Biochemist: The target is a DUF1257 domain-containing protein from Cyanobacteriota: MSHFSTLRTKVTDAAILTSALNDLGISVQTDADVRGYNGQQIRADIVAVLEGEYDLGWSQNADGSFDLIADLWGVAKRHNQTELINSINQKYAINKTLSEVKRTGLNNANVSLVLQ

The starting nanobody, numbered sequentially along its chain, is: QVQLQESGGGLVQPGGSLRLSCSASGSVSNIYIMGWYRQALGKQRELVANIAKKGGTNYIDSVKGRFTISRDNAKNMVYLQMNSLKPEDTAVYFCNARARRADNPLERIDYWGQGTQVTVSS

Co-folded model of the target and the binder:
Amino acid sequence: MSHFSTLRTKVTDAAILTSALNDLGISVQTDADVRGYNGQQIRADIVAVLEGEYDLGWSQNADGSFDLIADLWGVAKRHNQTELINSINQKYAINKTLSEVKRTGLNNANVSLVLQ
Amino acid sequence: QVQLQESGGGLVQPGGSLRLSCSASGSVSNIYIMGWYRQALGKQRELVANIAKKGGTNYIDSVKGRFTISRDNAKNMVYLQMNSLKPEDTAVYFCNARARRADNPLERIDYWGQGTQVTVSS
Repeated sequence: MSHFSTLRTKVTDAAILTSALNDLGISVQTDADVRGYNGQQIRADIVAVLEGEYDLGWSQNADGSFDLIADLWGVAKRHNQTELINSINQKYAINKTLSEVKRTGLNNANVSLVLQ
Repeated sequence: QVQLQESGGGLVQPGGSLRLSCSASGSVSNIYIMGWYRQALGKQRELVANIAKKGGTNYIDSVKGRFTISRDNAKNMVYLQMNSLKPEDTAVYFCNARARRADNPLERIDYWGQGTQVTVSS
């Protein structure tokens, strides 16, 4: 794929990534094609369907982490790609932290302590 | 060419347990993820769980805490322990193996078993 590139990410949980994208108002497809240059497509596990003709995709690796797969040049034509990717990563990290608090049983404890 | 053979399906009452097994044979060296999908009557096939070669797992939310996927890399086996089964778990369960294409490592090849029926019914 001449215009598709992959970037390693810290994403390890597909459900949390999906929730992060939904929270940002981004349409999500699973097991779907990522749109790229000149109508090229590549299959990914999670697809953020963006305005314009280009998408972001994530696919799981052998170590369980997800790579970002996209034609980033194409994404940049209509989006600030750095800001968009940073927003997704930030929301993912927030949602992962909230999930860990819930899983460890801290939801039965006073979680307001973080305000101080 | 990868061949996948499932076993362990059957009929079980709600709250029961089943353990699915899948063996991979053939050209298995490029397999990097194995997993289970299911297809209920009239629905699209959906991921249930997968496990990466190095042990990372993913589950859909509806099975978290009830199902456990595991893998034996030496035997090219993947297992799905299914506890606290519900009628909505009724489906044909397909083993999946995902390999990288040698000529284009950004692309993947998915191999599928023929499926094993799991029925959870009173």

Structural biologist: All structures and binding effects here are computed, not measured.

Biochemist: In the binder's CDR2, K53 hydrogen-bonds backbone to backbone with the target's A62. Would K53→L make the complex more or less stable?

Structural biologist: More stable, by prediction, so it becomes the working design. Leucine keeps the same backbone bond, which leaves the gain unexplained.

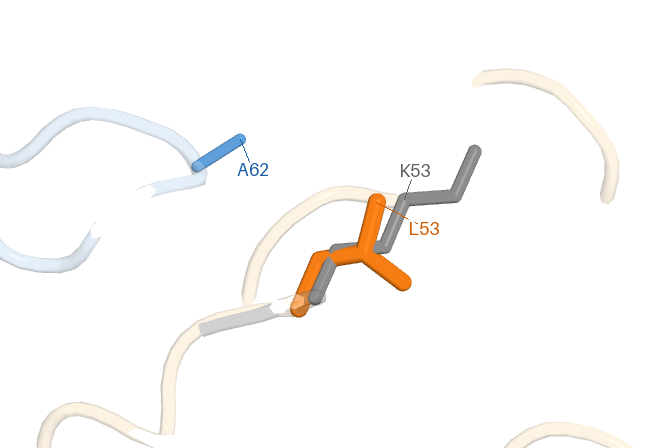
K53→L beside the target's A62, with the old side chain gray, the new one orange and the target blue. Here and below, any dashes link polar atoms that lie close in one sampled model; only those that persist from model to model count as bonds in the text.

Biochemist: The binder's Y32 rests against the target's A62, R100 hydrogen-bonds to N61, and R108 forms salt bridges with D31 and D45. Does Y32→L + R100→T + R108→Q make it stickier?

Structural biologist: No, far less sticky in the model, with no reliable placement. Losing R108's charge is a plausible cause, though the mutations can't be separated.

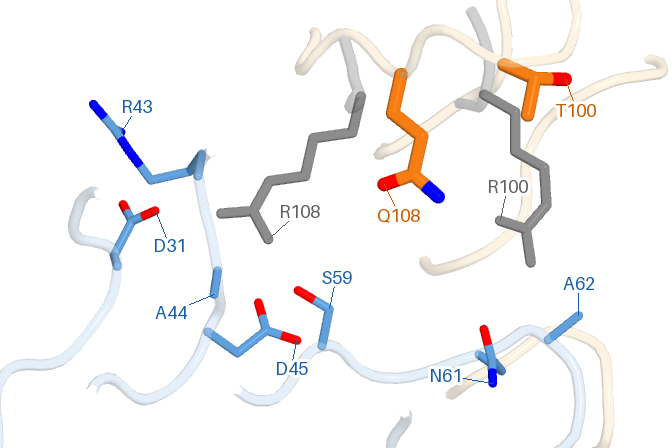
R108→Q and R100→T overlaid on the earlier pose, near the target's D31, D45 and N61.

Biochemist: L106, in CDR3, lies against the target's I42. Does L106→M gain or lose affinity?

Structural biologist: Neither; predicted affinity is conserved, and leucine stays. Methionine also contacts I42, so another flexible, greasy side chain apparently serves.

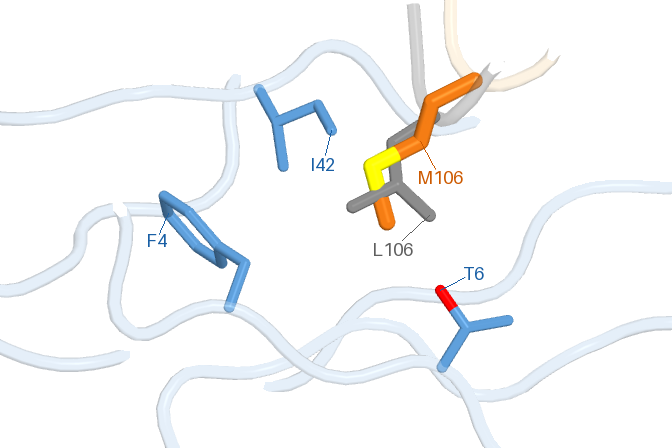
L106→M near the target's F4, T6 and I42.

Biochemist: The binder's A52 nestles against the target's A62. Would A52→N + R100→A + L106→P, which also changes the partners of the target's N61 and I42, beat the working design?

Structural biologist: Probably not; it is predicted to fall far short. No dependable pose emerges, and any of the three could be responsible.

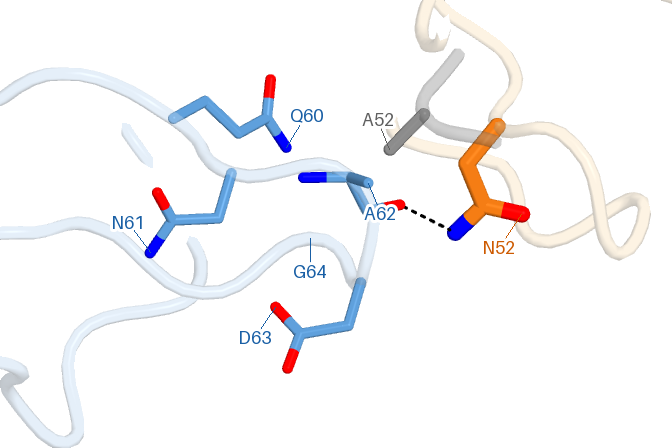
A52→N beside the target's Q60 through G64.

Biochemist: R98, in CDR3, pairs with the target's D45. What would R98→H do to the complex's stability?

Structural biologist: It is predicted to be much less stable, with no convincing pose. Histidine is shorter and mostly uncharged, so it probably cannot maintain the salt bridge.

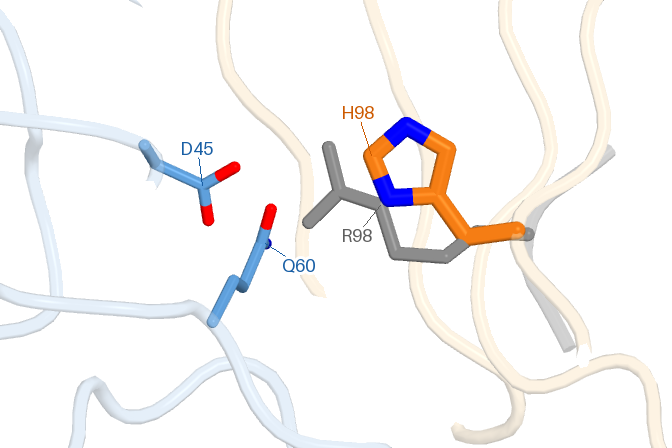
R98→H overlaid on the earlier pose, near the target's D45 and Q60.

Biochemist: The binder's I33 touches the target's Q60, K54 contacts A62 and D63, and N58 hydrogen-bonds to A14's backbone. Is I33→V + K54→S + N58→Q stickier?

Structural biologist: Yes, the model says stickier, and all three carry forward. V33 still touches Q60. S54 keeps the backbone bond to A62 and adds hydrogen bonds to the backbone at A62 and D63. The longer Q58 bonds to the target's backbone at T12 and A14 and leans on F66. The binder's Y37 and R98 also pick up the target's D31. The richer polar network may explain it, but no mutation earns sole credit.

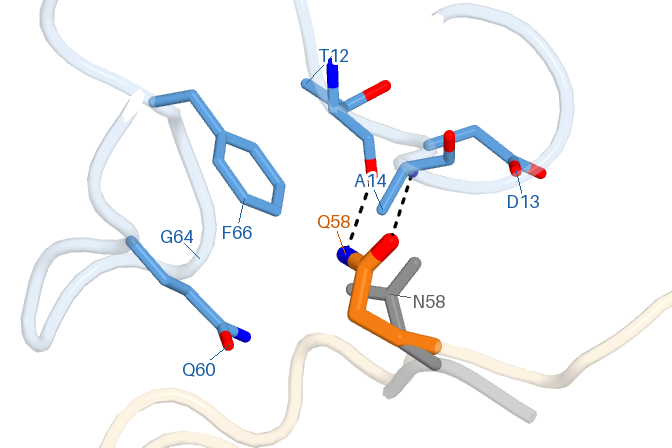
N58→Q near the target's T12, A14 and F66.

Biochemist: L106 still meets the target's I42. Does L106→P alone gain or lose affinity?

Structural biologist: It loses predicted affinity. Proline only grazes the target's T6 and I42, and although the binder's R100 gains a bond to N61, Y37 and R98 let go of D31. The short, rigid ring probably covers less surface and reshapes the loop.

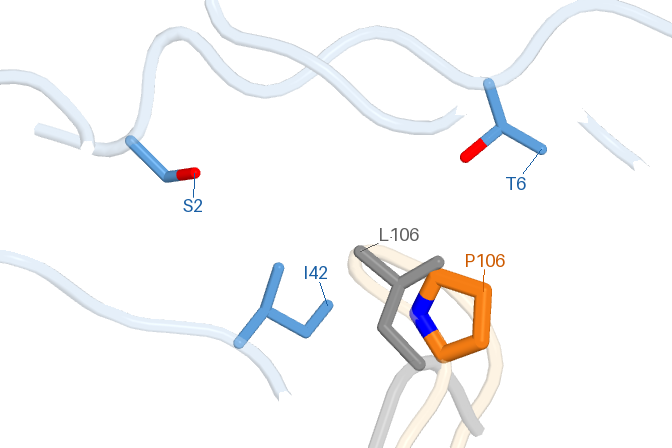
L106→P near the target's T6 and I42.

Biochemist: A99, in CDR3, has no lasting contact with the target. Would A99→T beat the working design?

Structural biologist: Most likely, yes, by a wide predicted margin, and it is kept. Threonine makes no lasting contact either. It might steady the loop, but the contacts don't explain the gain.

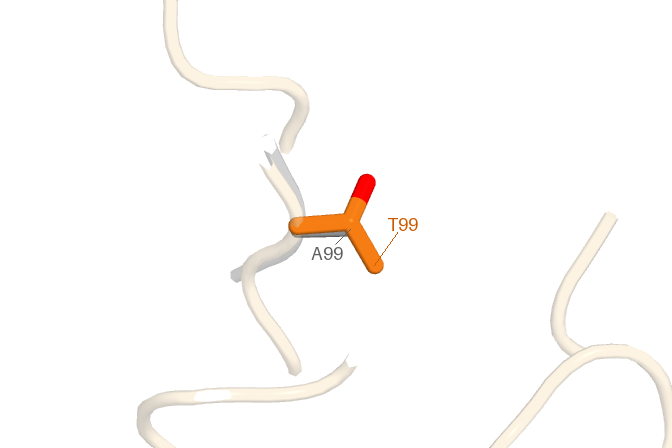
A99→T, with no target residue close enough to draw.

Biochemist: With T99 present, L106 touches the target's F4 and I42. Would L106→P now make the complex more or less stable?

Structural biologist: Much less stable, as computed. P106 just brushes I42. The binder's P105 moves against I42, but E107 loses it, while Y37 and R108 lose their packing on the target's D31 and R43. Proline again seems to disturb its neighbors.

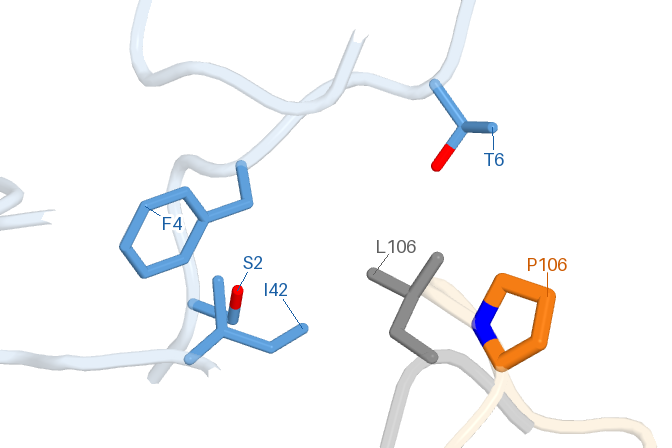
L106→P near the target's F4, T6 and I42.

Biochemist: The binder's Y32 sits on the target's A62, S54 bonds to the backbone at A62 and D63, and Y59 skims A15. Does Y32→F + S54→T + Y59→H make it stickier?

Structural biologist: No, it is modelled as far less sticky, with no trustworthy pose. Threonine's extra methyl might crowd the target's loop, but either tyrosine change could matter too.

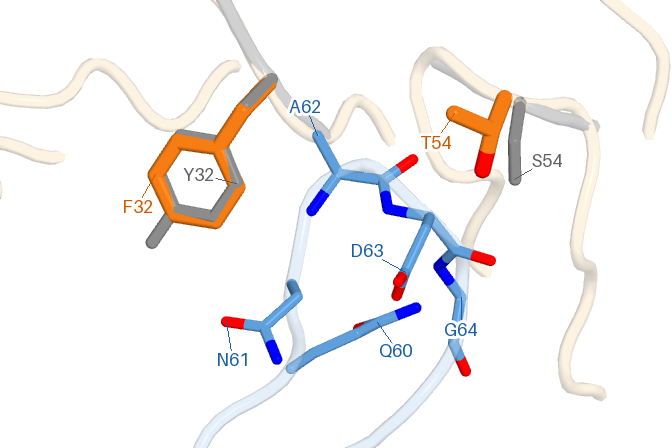
S54→T and Y32→F overlaid on the earlier pose, near the target's A62 and D63.

Biochemist: The binder's A52 and S54 hold that same target loop, and E107 lies against the target's I42. How does affinity fare with A52→V + S54→N + E107→V?

Structural biologist: Predicted affinity falls. V52 touches the target's Q60, A62 and G64, but N54 holds only D63, and V107 hardly reaches I42. The binder's V33 loses Q60, and L53 loses its bond to A62. Bulkier CDR2 residues may push the loops apart.

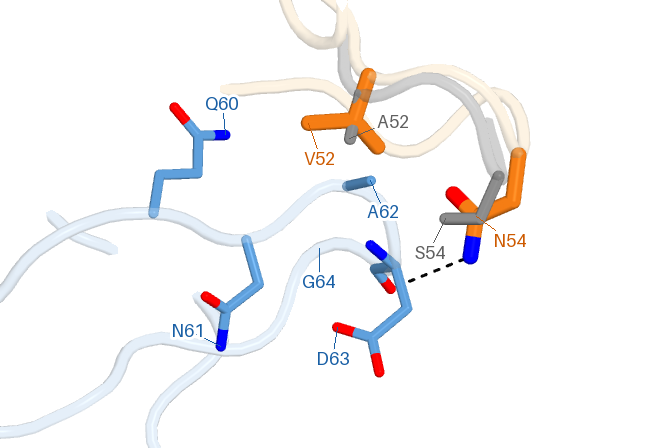
A52→V and S54→N beside the target's Q60 through G64.

Biochemist: The binder's R100 currently hydrogen-bonds to the backbone of the target's Q60. Would R100→K beat the working design?

Structural biologist: Probably not; they are predicted to be even, and arginine stays. Lysine makes only glancing contact with Q60, so that bond seems dispensable.

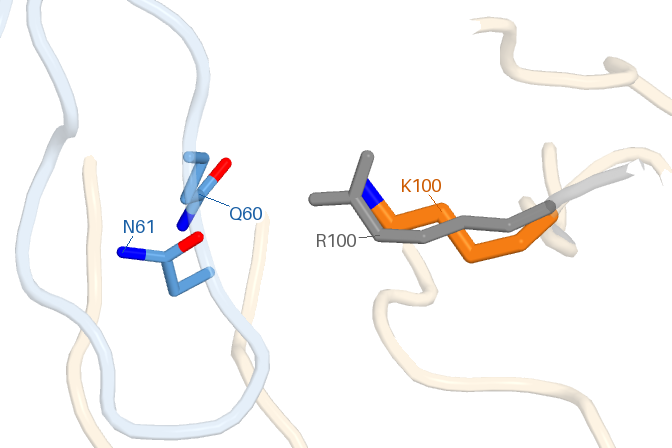
R100→K near the target's Q60 and N61.

Biochemist: The binder's L53 has its backbone bond to the target's A62. Would L53→S change the complex's stability?

Structural biologist: It is about equally stable in the prediction, so leucine remains. Serine also bonds to A62's backbone, suggesting that a greasy side chain isn't required here.

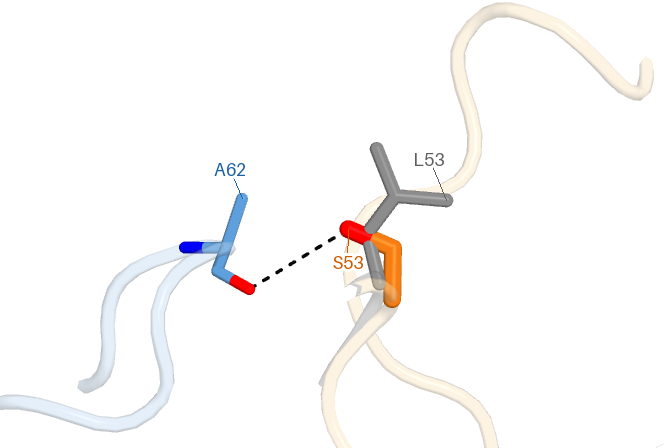
L53→S beside the target's A62.

Biochemist: The binder's R108 bridges the target's D31 and D45 and lies along R43. Does R108→A make it stickier?

Structural biologist: No, far less sticky by prediction, with no credible pose. This isolates R108: alanine presumably lacks both the reach and the charge to engage the aspartates.

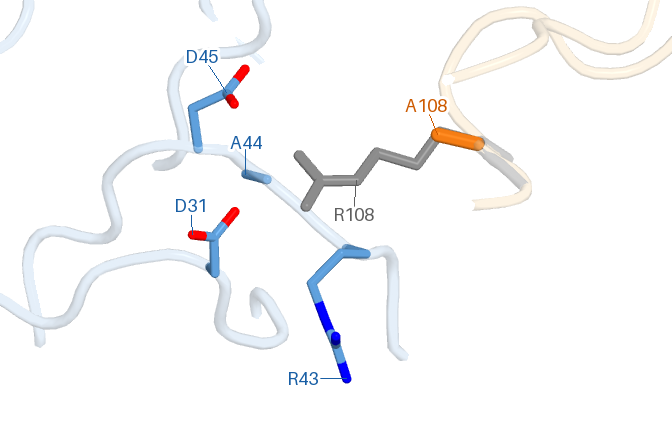
R108→A overlaid on the earlier pose, near the target's D31, R43 and D45.

Biochemist: The binder's T57 lightly touches the target's T12, A52 meets A62, and R108 holds the aspartates. Does A52→N + T57→E + R108→Q gain or lose affinity?

Structural biologist: It loses heavily in the model and finds no reliable pose. Removing R108 could suffice, though the other mutations may contribute.

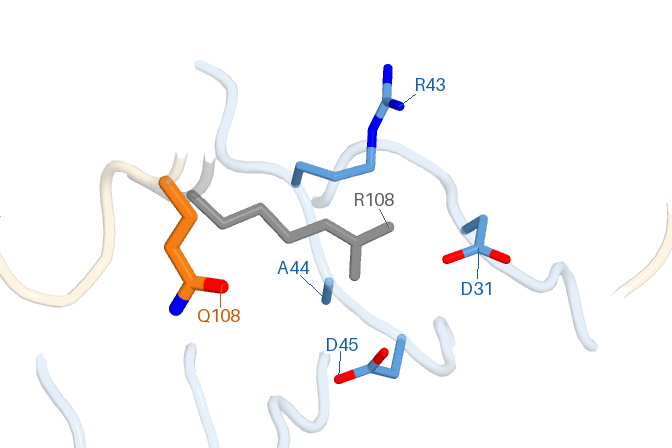
R108→Q overlaid on the earlier pose, near the target's D31, R43 and D45.

Biochemist: The binder's Q58 bonds to the target's backbone at T12 and A14 and touches F66; A52 meets A62, and Y59 skims A15. Would A52→S + Q58→V + Y59→I beat the working design?

Structural biologist: Probably not; the prediction puts it far behind. S52 shifts to the target's Q60, I59 has no lasting contact, and V58 touches A14 and F66 without hydrogen bonds. Despite new contacts elsewhere, the binder's N50, K64 and E107 lose the target's Q60, D13 and I42, respectively. The lost polar anchors may explain the drop.

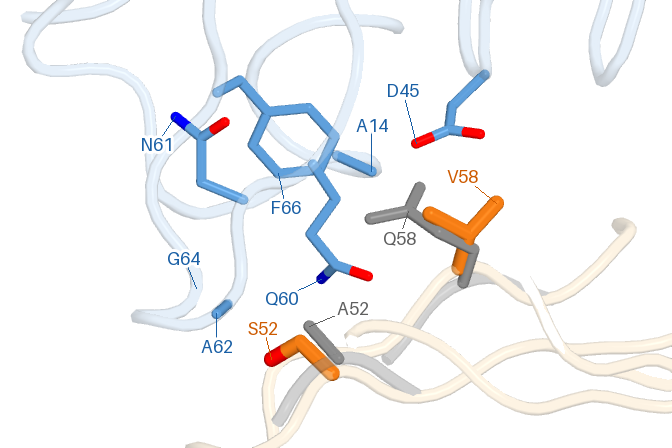
Q58→V and A52→S near the target's A14, Q60 and F66, with the old binder overlaid on the new pose.

Biochemist: The binder's L53 bonds to the target's A62, G56 grazes Q60, and A102 has no steady partner. Would L53→V + G56→A + A102→R make the complex more or less stable?

Structural biologist: More stable, as modelled, making this the working design. V53 only brushes the target's A62, A56 brushes D63 and G64, and R102 has no steady partner, so the contacts offer no explanation.

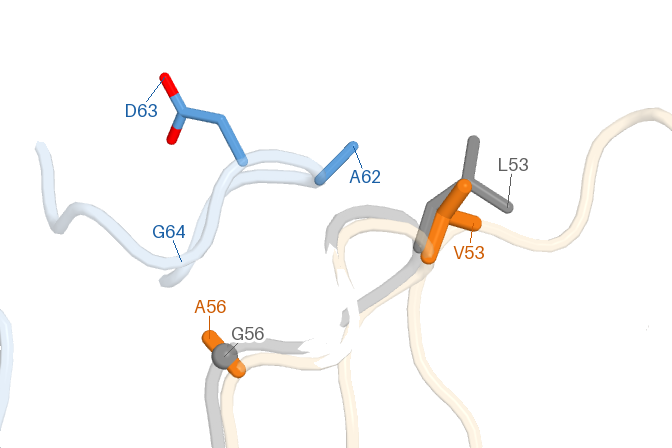
L53→V and G56→A near the target's A62, D63 and G64.

Biochemist: The binder's L106 and E107 lie against the target's I42, and R108 pairs with D31 and D45, close to the like-charged R43. Is L106→F + E107→P + R108→K stickier?

Structural biologist: No, it is predicted to be far less sticky, with no dependable pose. Lysine keeps the charge but lacks arginine's broad hydrogen-bonding tip; the phenylalanine or proline could equally be responsible.

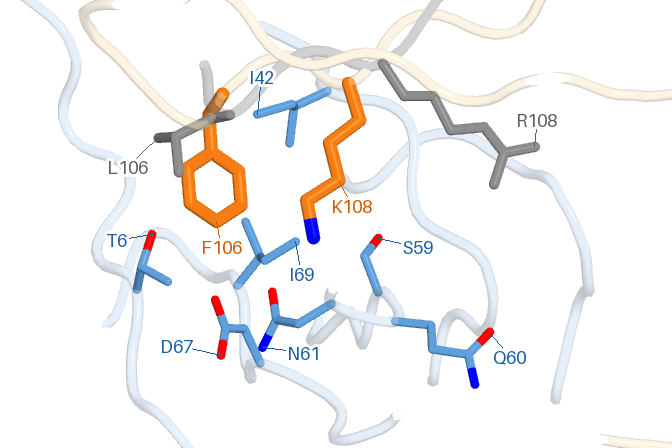
R108→K and L106→F, with the target's T6, I42, Q60 and I69.

Biochemist: The binder's R108 still bridges those aspartates beside the target's R43. Does R108→F gain or lose affinity?

Structural biologist: It loses a great deal of predicted affinity and cannot be placed reliably. An aromatic ring could lie along R43, but bulk apparently cannot replace the salt bridges.

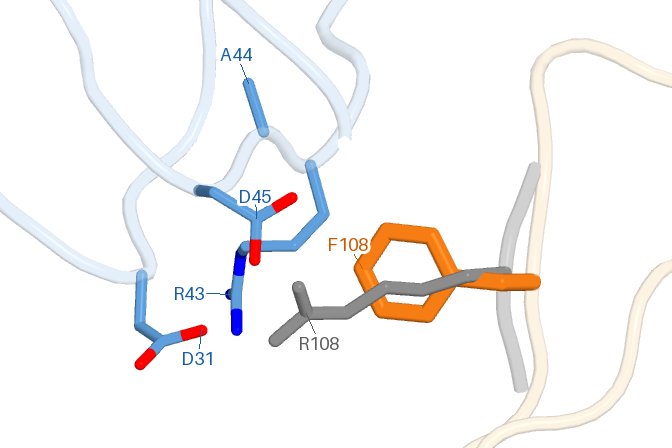
R108→F overlaid on the earlier pose, near the target's D31, R43 and D45.

Biochemist: Which design comes out best overall?

Structural biologist: The one carrying I33→V + K53→V + K54→S + G56→A + N58→Q + A99→T + A102→R. It is predicted to bind far better than the start, with a confidently modelled interface: QVQLQESGGGLVQPGGSLRLSCSASGSVSNIYVMGWYRQALGKQRELVANIAVSGATQYIDSVKGRFTISRDNAKNMVYLQMNSLKPEDTAVYFCNARTRRRDNPLERIDYWGQGTQVTVSS

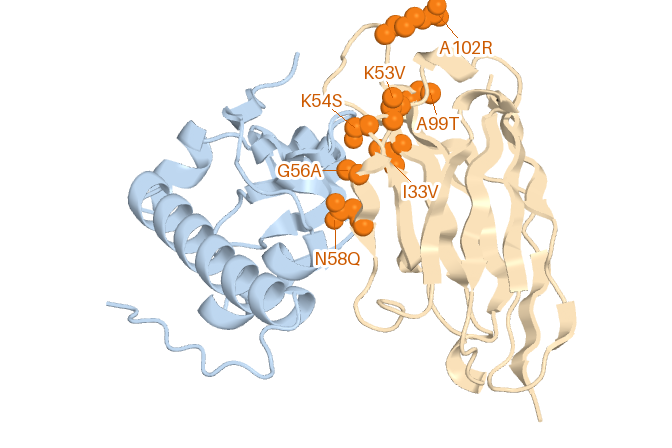
The final complex, with the target pale blue, the binder pale orange and side chains that differ from the start as orange spheres.

Biochemist: What does this target want from a binder?

Structural biologist: The predictions favor arginines at binder positions 98 and 108, facing the target's D31 and D45, with Y37 also bonding to D31. They favor leucine or methionine at 106 against the target's I42, and threonine over alanine at 99, despite its lack of contact.

Around the target's Q60 to D63, the best design uses Y32, V33, N50 and the small A52 and S54, while Q58 reaches the target's backbone at T12 and A14. Those preferences are less certain, since these positions changed only in combinations or, for N50, never. Position 53 is fairly permissive, and 100 accepts lysine.

The predictions argue against replacing R98 or R108, against proline at 106 and, more tentatively, against larger side chains at 52 or anything that sacrifices the backbone hydrogen bonds made by S54 and Q58.